The target here is the ribosomal subunit interface protein from Bacteroidota, possibly one domain of it, and the binder is an antibody Fv, a heavy and a light variable domain.

Target sequence: MEKFNLNIKYNKQNLALEVKEYLHHSHQRCKIEVFQDEKLLVSFNPDDHETLSVCQNPAQLDNKLVHLIADKIEEKIDLLG

Starting antibody, heavy and light chains: VH: QVQLQESGPGLVAPSQSLSITCTVSGFSLTSDIVNWVRQPPGKGLEWLGMIVWDGGTAYNSALKSRLSISKDNSKSQVFLKMNSLHTDDTARYYCARESVNVMDYWGQGTTLTVSS VL: DIVLTQSPASLSASVGETVTITCRASGNIGTDLAWYQQKQGKSPQLLVYYARYLDDGVPSRFSGSGSGTQYSLKINSLQPDDFGSYYCQHSYEDPYTFGGGTKLEIK

In silico complex, binder last:
């Protein structure tokens, strides 16, 4: 498991997140999990196009915010390994 | 349902000042951003400025000395003021909500004509 | 300020054709680019955000791509409802700017 911090500017604010990346996902865990203050906001799995697809959205984030988070994670990680 | 509607004077003489009101519903001015954009007849879109949820503002660099944006959160209104009008300020003026860094809802716009 | 240069300024195409509109930024704006469609006499409408995501209700024949300084909007299988003007816009830093626009006319 790898962890890193991610800061996203949105609506002129800083959204501070923690990203956990697992080497393998299980039936009950997505490969990438995103937290704010230890609360799981959204999770992702890589797709066949080297991009992230939503796995779970427990915080019920708006799609544009989910896409912004995914986009910024994709800048930081190598989805090919 | 998010809605924005602009209202303004329609016709103003040169050297006078403009005041346009954007009335919003379906979102709070304390959580989102409102942008002002204008479009002269037959021309493209020009960003004028914004007001942020906390009252901070930013303006088009070329127009900054003539522009002022303010709001009244309790009335759900945003105000655009522009001084020293020229005939080149003739345009349709829009307000638009910005959420998550994009202008996703726009008003219908209001036309300002600057003429003697 | 970041300048967005759209090309072409105007374009005529037939129903069923594929067209591509480009937007070039004078500095790196990452993926902080949106595309808007404006039909004659109407307000602009968001089509694409973060360079590549379609807004809700936008037909899948539209697609956006690009990052950094080069961006494209592609319309496959052009329909009569697609004519109008298209604008790119960045939100990377203050001030925001729009591209000069592309007028798409149906032959």
């Amino acid at each position: 498991m790898e962890k890193f911090n991610l800061n996203i500017k949105y609506n002129k604010q800083n959204l501070a997140l923690e990203v956990k990346e697992y080497l393998h996902h299980s039936h009950q865990r997505c490969k990438i999990e995103v937290f704010q203050d230890e609360k799981l906001l959204v999770s992702f799995n890589p797709d066949d196009h080297e991009t992230l697809s939503v796995c779970q959205n427990p915080a019920q984030l708006d799609n544009k915010l989910v896409h912004l988070i995914a986009d910024k994670i994709e800048e930081k990680i190598d989805l090919l390994g | 349902q998010v809605q924005l509607q602009e209202s303004g004077p329609g016709l103003v003489a040169p050297s006078q000042s403009l005041s346009i009101t954007c009335t919003v519903s379906g979102f709070s001015l304390t959580s989102d951003i409102v942008n002002w954009v204008r479009q002269p007849p037959g021309k493209g879109l020009e960003w004028l400025g914004m007001i942020v949820w906390d009252g901070g503002t930013a303006y088009n660099s070329a127009l900054k000395s003539r522009l002022s944006i303010s709001k009244d959160n309790s009335k759900s209104q945003v105000f655009l003021k522009m001084n020293s009008l020229h005939t080149d300020d003739t345009a349709r003026y829009y307000c638009a909500r910005e959420s998550v860094n994009v202008m996703d809802y726009w008003g219908q716009g209001t036309t300002l004509t600057v003429s003697s | 300020d970041i300048v967005l240069t759209q090309s072409p300024a105007s374009l005529s195409a037939s129903v069923g054709e594929t067209v591509t509109i480009t937007c070039r930024a004078s500095g790196n704006i990452g993926t902080d680019l949106a595309w808007y469609q404006q039909k004659q006499g109407k307000s602009p409408q968001l089509l694409v955000y973060y360079a590549r995501y379609l807004d809700d209700g936008v037909p899948s024949r539209f697609s956006g791509s690009g990052s950094g300084t080069q961006y494209s909007l592609k319309i496959n299988s052009l329909q009569p409802d697609d004519f109008g003007s298209y604008y790119c816009q960045h939100s990377y830093e203050d001030p925001y700017t729009f591209g000069g626009g592309t007028k798409l006319e149906i032959k």

Residues are numbered sequentially along each chain as shown. Everything said here about structure and binding comes from computer prediction, not from experiment.

The site combines a strand and loop of the target (K9, Y10, N11, K12, Q13) with one face of a helix (K64, L65, H67, L68, D71, E74). It is rich in lysine, with a small greasy patch and an acidic end. The heavy chain covers the strand and loop: S31, D32, W53, V100 and N101 all hydrogen-bond N11. The light chain covers the helix, with Y49, Y50 and Y53 around H67, R52 paired with E74, and D55 with K64. Light D94 reaches back to K12.

Each variant below changes the reference, the best design so far, and replaces it only if its predicted binding is stronger.

The first variant carries heavy V52->T and light Y49->H. Predicted binding is weaker, so the reference stays. Yet T52 still packs against target K12, and H49 keeps both its packing on K64 and H67 and its hydrogen bond to H67. Heavy D104 even gains a salt bridge with K64. The listed contacts don't explain the loss.

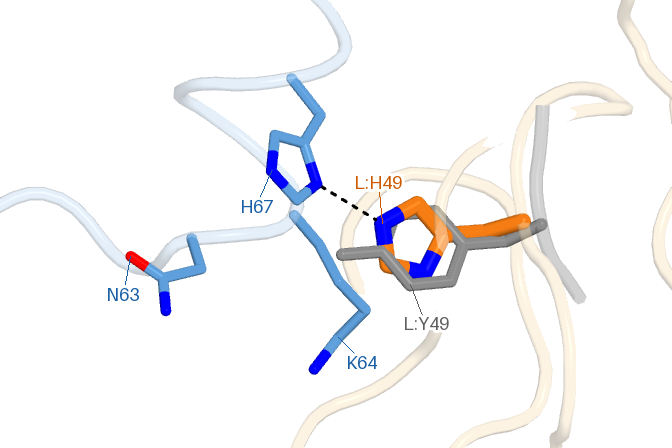
Light Y49->H beside target N63, K64 and H67, with the old side chain in gray, the new one in orange and the target in blue. Dashes in these pictures mark polar contacts in a single prediction; the text follows the consensus of the predictions, so the two can differ.

Next come heavy N101->S and light Y49->M. Predicted affinity falls sharply, and the model no longer places the antibody with confidence. In the reference, the N101 side chain hydrogen-bonds the backbone of target K9 and N11, while Y49 packs on K64 and H67 and hydrogen-bonds H67. Methionine cannot make that last bond, which may contribute, but the pair can't be separated.

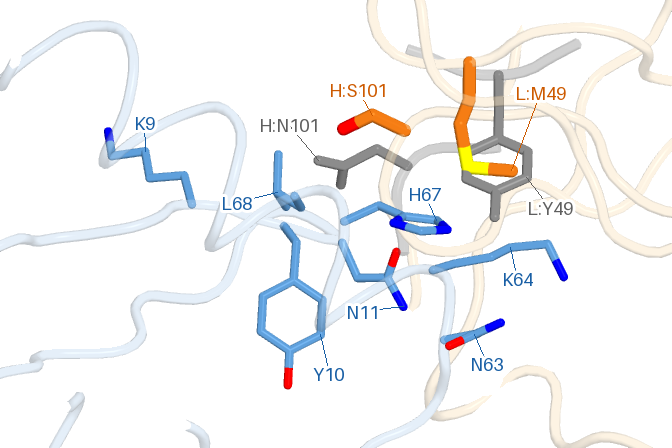
Heavy N101->S and light Y49->M, near target K9, Y10, N11, N63, K64, H67 and L68.

Light T31->S and light D55->N make up the third variant. Together they are predicted to be neutral, and the reference is unchanged. T31 hydrogen-bonds target D71, whereas S31 only grazes it. D55 trades its salt bridge with K64 for a hydrogen bond, as expected when a charged side chain becomes a neutral one. Light G30 picks up a bond to K72, which may offset some of what is lost.

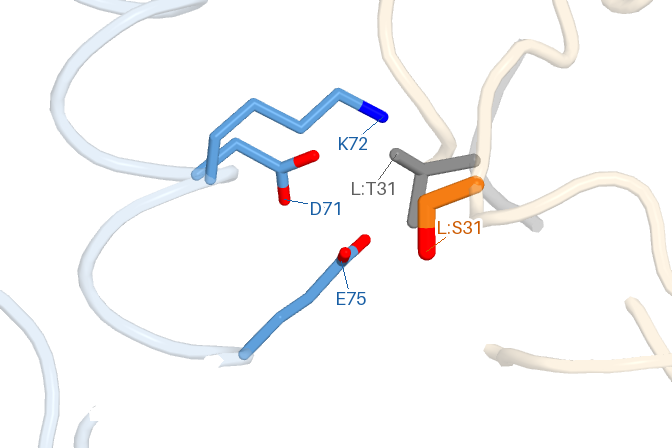
Light T31->S, near target D71, K72 and E75.

Heavy W53->F and heavy S99->F follow, and the predicted affinity is about the same. The reference is kept. W53 packs on target Q13 and bonds the backbone of N11; F53 keeps the packing but, having no polar group in its side chain, loses the bond. F99 newly packs on D62 and K64, where S99 makes only slight contact with N11. The new packing may compensate.

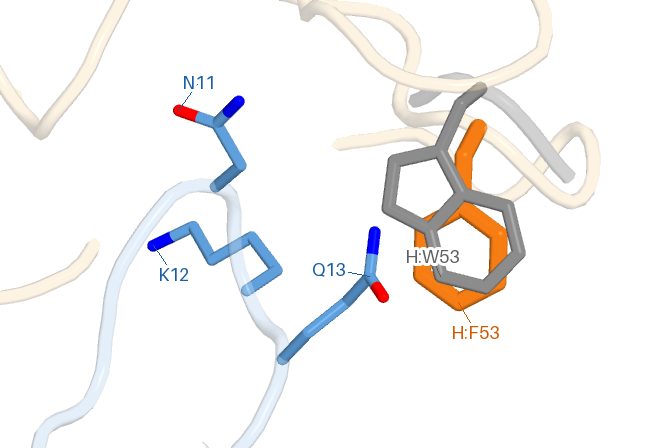
Heavy W53->F, near target N11, K12 and Q13.

The fifth variant has light Y53->R and light Y92->F. Predicted binding is stronger, and both mutations enter the reference. R53 still packs on target H67 and adds a salt bridge with D71, a natural match of opposite charges. F92 gains a backbone hydrogen bond to K9, where Y92 has no lasting contact. Some contacts disappear, including T31's bond to D71. The new charge pair is a plausible source of the gain, but the two mutations aren't tested apart.

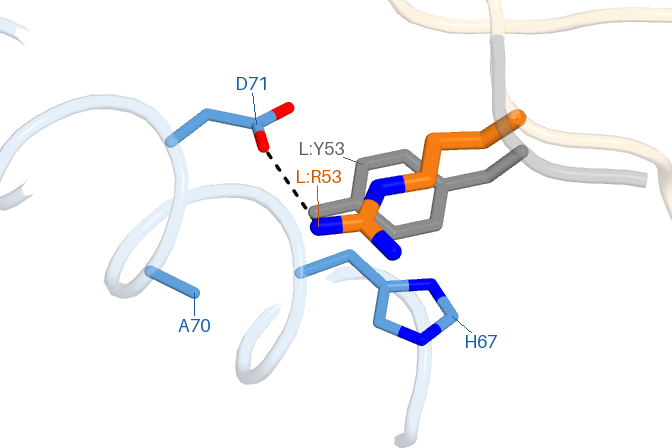
Light Y53->R, near target H67, A70 and D71.

Now heavy S31->D is joined by light Y96->Q. This is expected to be a far weaker binder, so the reference holds. S31 loses its backbone hydrogen bond to target N11, and D31 merely brushes that residue. Y96 hydrogen-bonds K12, while Q96 hardly reaches it. Two anchors on the same loop go at once, which probably accounts for the drop, though not for how it divides between them.

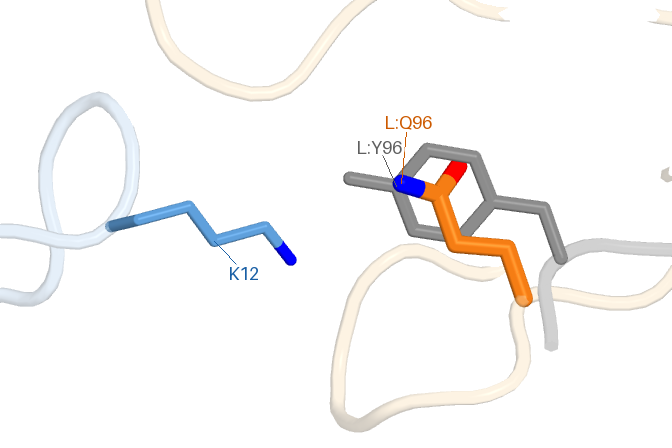
Light Y96->Q, near target K12.

Heavy I33->L and light Y50->F are tried together. The pair is predicted to strengthen binding, and both mutations are carried forward. L33 packs on target K12 as well as N11, where I33 packs on N11 alone. F50 gives up the tyrosine's hydrogen bond to the K64 backbone and its packing on K64, but stays against H67 and L68. A greasier side chain may suit that patch, though the leucine could equally be responsible.

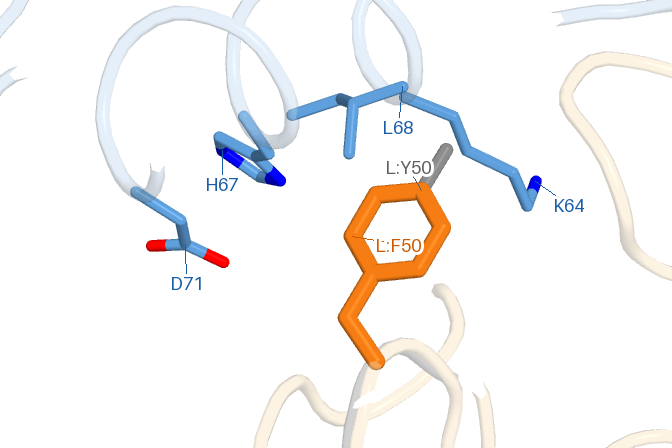
Light Y50->F, near target K64, H67, L68 and D71.

Heavy V102->Q and light F92->T come next. Predicted binding is weaker, and the reference stays put. V102 packs on target K64, but Q102 scarcely meets it. T92, by contrast, makes a backbone hydrogen bond to K9 that F92 in the current reference lacks. The lost packing, with a polar side chain replacing a greasy one, is the likelier cause.

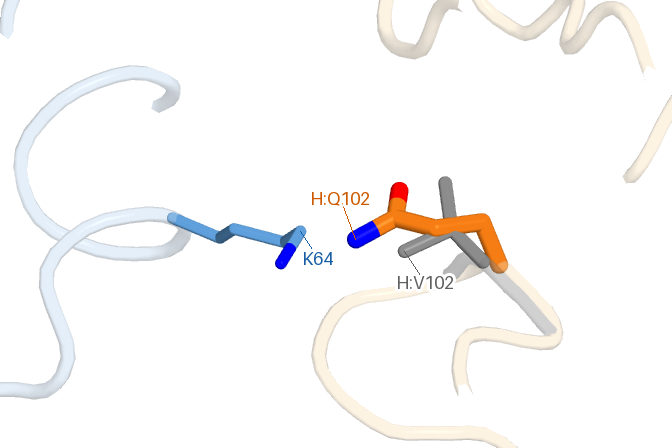
Heavy V102->Q, near target K64.

In the ninth variant the mutations are heavy D32->E and heavy M50->L. Predicted affinity barely moves, so nothing is adopted. E32 keeps the hydrogen bond to target N11, and L50 still packs on K12. Both swaps are conservative, one acid for another and one greasy side chain for another, which fits the flat result.

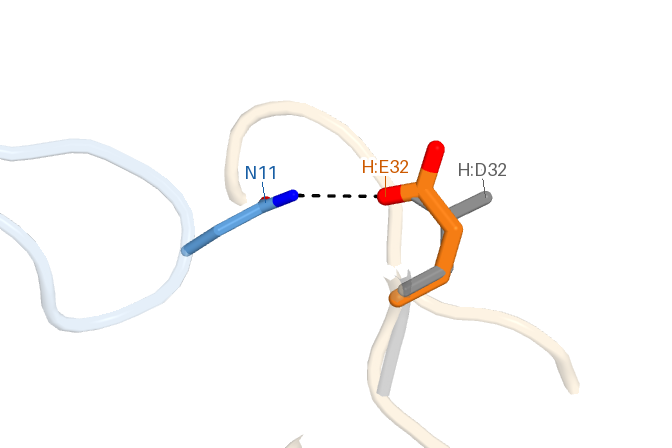
Heavy D32->E, near target N11.

Heavy S99->R is paired with heavy V100->L. The combination is predicted to be strongly deleterious, and the reference remains. On paper little is lost: L100 keeps its packing on target Y10, K64 and L65 and its backbone bond to N11, and even adds D62. R99 touches N11 as lightly as S99 does. D32 loses its bond to N11, but the third variant loses it too without a penalty. The contacts leave this drop unexplained.

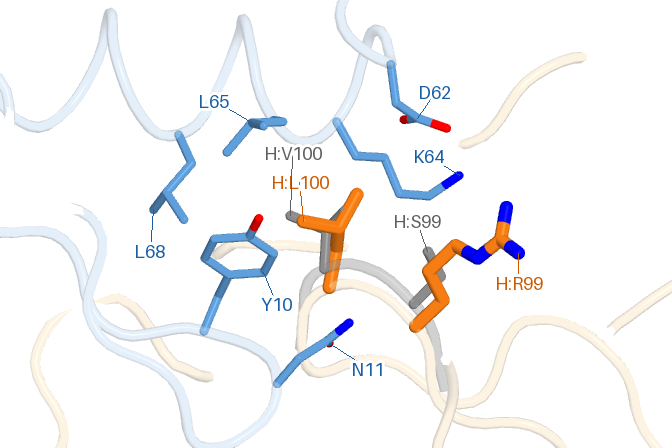
Heavy S99->R and V100->L, near target Y10, N11, D62, K64, L65 and L68.

Heavy L33->A and light D94->K are the next pair. Predicted binding is much weaker, and the pose itself becomes uncertain. The reference is retained. L33 packs on target N11 and K12, and alanine is much smaller. D94 forms a salt bridge with K12, whereas K94 would set one positive charge against another. Either change could plausibly hurt.

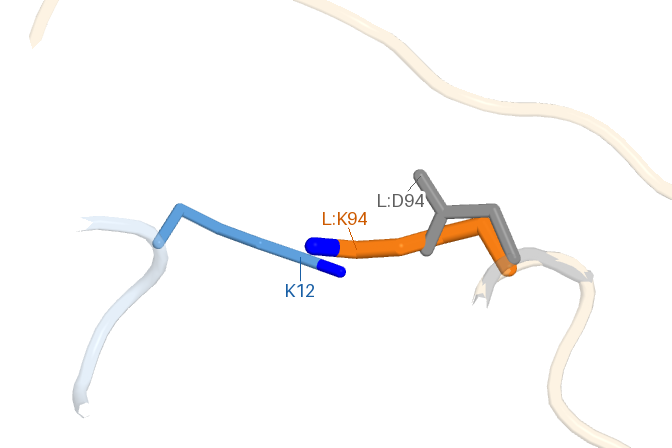
Light D94->K laid onto the reference pose, near target K12.

Light R53->Y restores the starting residue, alongside light D55->N. The outcome is predicted to be neutral, and the reference keeps R53 and D55. Y53 packs on target H67 and D71 and hydrogen-bonds D71, replacing the arginine's salt bridge. N55 nearly loses touch with K64, though heavy D104 and light F50 now pack there. Arginine's advantage over tyrosine at 53 is therefore not secure.

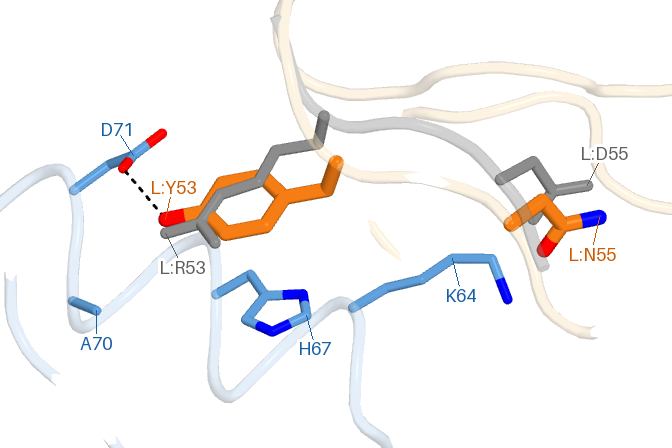
Light R53->Y and D55->N, near target K64, H67, A70 and D71.

Two neighbors change in the next variant, heavy V100->T and heavy N101->Y. Predicted affinity falls heavily, with no reliable placement, and the reference is unchanged. V100 packs on target Y10, K64 and L65 and makes a backbone bond to N11; N101 bonds the backbone of K9 and N11. Threonine is more polar than valine and tyrosine far bulkier than asparagine, so either may disturb this tight cluster.

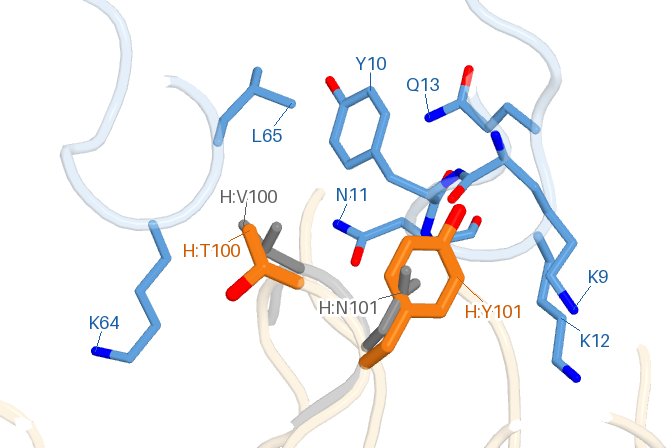
Heavy V100->T and N101->Y laid onto the reference pose, near target K9, Y10, N11, K12, Q13, K64 and L65.

The same two positions are then given heavy V100->L and heavy N101->V. Again the variant is expected to be a far weaker binder without a dependable pose, and the reference stands. Valine at 101 has no polar group with which to replace asparagine's bonds to the target backbone at K9 and N11, a likely part of the problem.

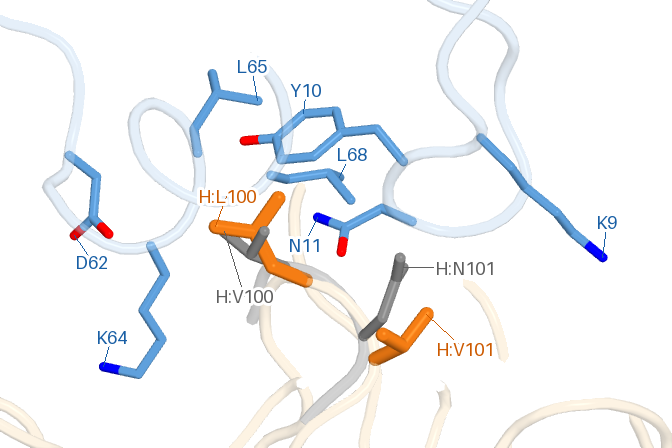
Heavy V100->L and N101->V, near target K9, Y10, N11, D62, K64, L65 and L68.

Heavy L33->T arrives with light R52->N. Predicted binding is far weaker, leaving the reference as it is. T33 hydrogen-bonds target N11 but gives up the packing on N11 and K12. R52 holds salt bridges with D71 and E74, and N52, which is uncharged, has no steady contact. V100's backbone bond to N11 also goes. Losing the charge pairs probably matters, but L33 changes too.

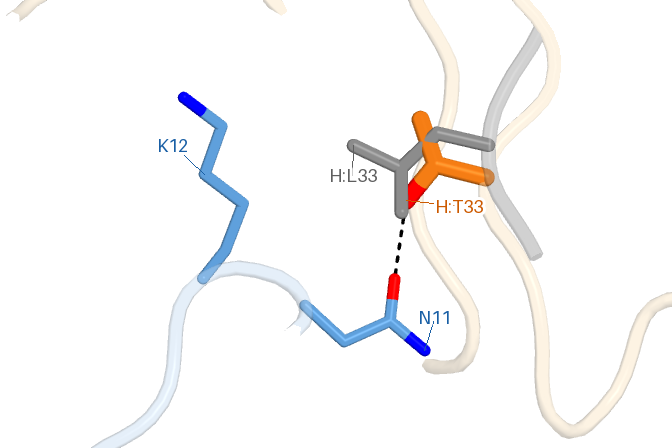
Heavy L33->T, near target N11 and K12.

Heavy M50->F and heavy S99->D form the sixteenth variant. It is predicted to bind about as well as the reference, which is kept. F50 packs on target K12 just as M50 does. D99 gains a hydrogen bond to N11 while D32 loses its own, an exchange that may explain the balance.

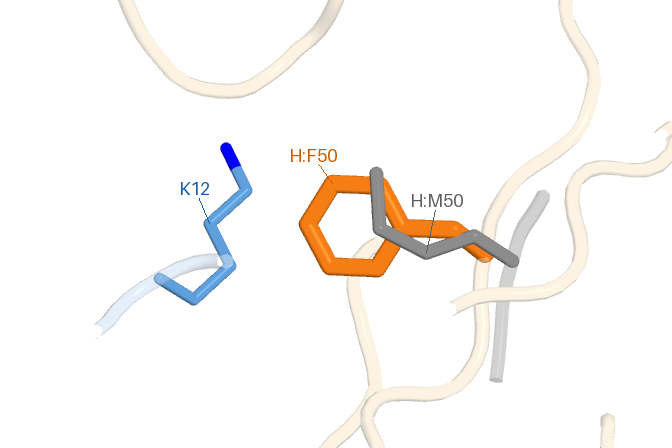
Heavy M50->F, near target K12.

Light Y49->M returns, now with light R52->G. The pair is predicted to weaken binding severely, again without a trustworthy pose, and the reference survives. Y49 packs on target K64 and hydrogen-bonds H67; R52 bridges D71 and E74. Glycine has no side chain to carry a charge, so those bridges cannot form.

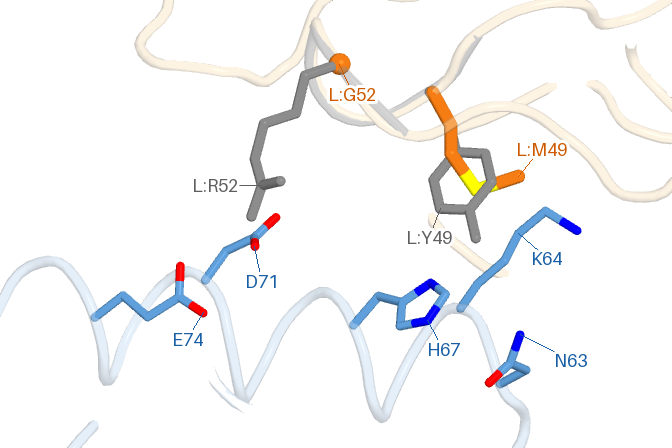
Light Y49->M and R52->G laid onto the reference pose, near target N63, K64, H67, D71 and E74.

The last variant combines light S91->D and light Y96->I. Predicted binding is weaker, so the reference is final. This happens even though D91 gains a salt bridge with target K12 and a backbone bond to K9. I96 loses the slight touch Y96 has on K12, and heavy D32 and W53 lose their bonds to N11. Why the sum is negative isn't clear from the contacts.

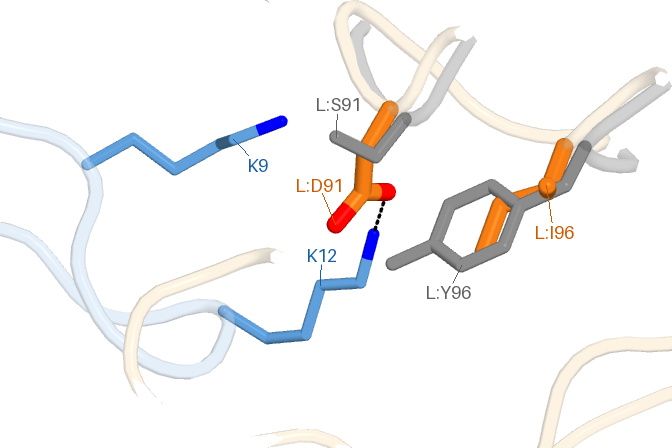
Light S91->D and Y96->I, near target K9 and K12.

The best design overall carries four mutations: heavy I33->L and light Y50->F, Y53->R and Y92->F. It is predicted to bind more strongly than the starting antibody, with a confidently modelled interface.

Final antibody, heavy and light chains: VH: QVQLQESGPGLVAPSQSLSITCTVSGFSLTSDLVNWVRQPPGKGLEWLGMIVWDGGTAYNSALKSRLSISKDNSKSQVFLKMNSLHTDDTARYYCARESVNVMDYWGQGTTLTVSS VL: DIVLTQSPASLSASVGETVTITCRASGNIGTDLAWYQQKQGKSPQLLVYFARRLDDGVPSRFSGSGSGTQYSLKINSLQPDDFGSYYCQHSFEDPYTFGGGTKLEIK

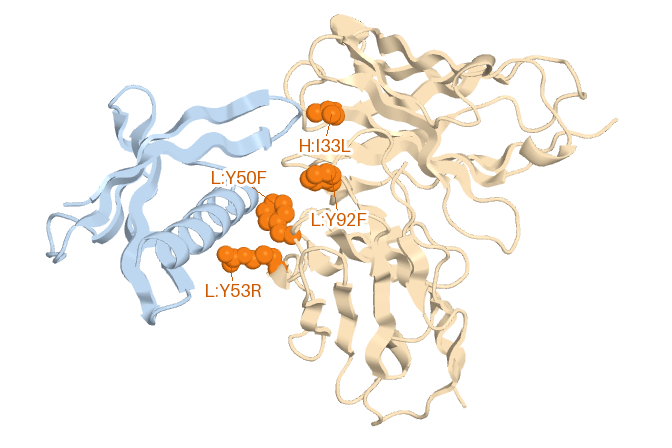
The whole final complex, with the target in pale blue, the antibody in pale orange and the side chains that differ from the start as orange spheres.

What does this target want from a binder? The predictions favor a compact heavy-chain center: valine at 100 against Y10, K64 and L65, and asparagine at 101 bonding the backbone of K9 and N11. Every variant touching either position falls far, though always with a partner mutation. Heavy 33 seems to want a greasy side chain of good size, since leucine appears in a gain and alanine and threonine in steep losses.

On the light chain, the helix's acidic end favors arginine at 52, facing D71 and E74. Tyrosine at 49 looks best kept, and phenylalanine suits 50, beside H67 and L68. At 53, arginine and tyrosine both seem workable. Near K12, an acid at light 94 makes sense, and lysine there is best avoided.

Other positions look forgiving: heavy 50 accepts methionine, leucine or phenylalanine, heavy 32 either acid, and light 55 aspartate or asparagine. Finally, a new contact is no guarantee of stronger predicted binding, as light S91->D shows. Because the mutations were always paired, these lessons are leads to test one at a time.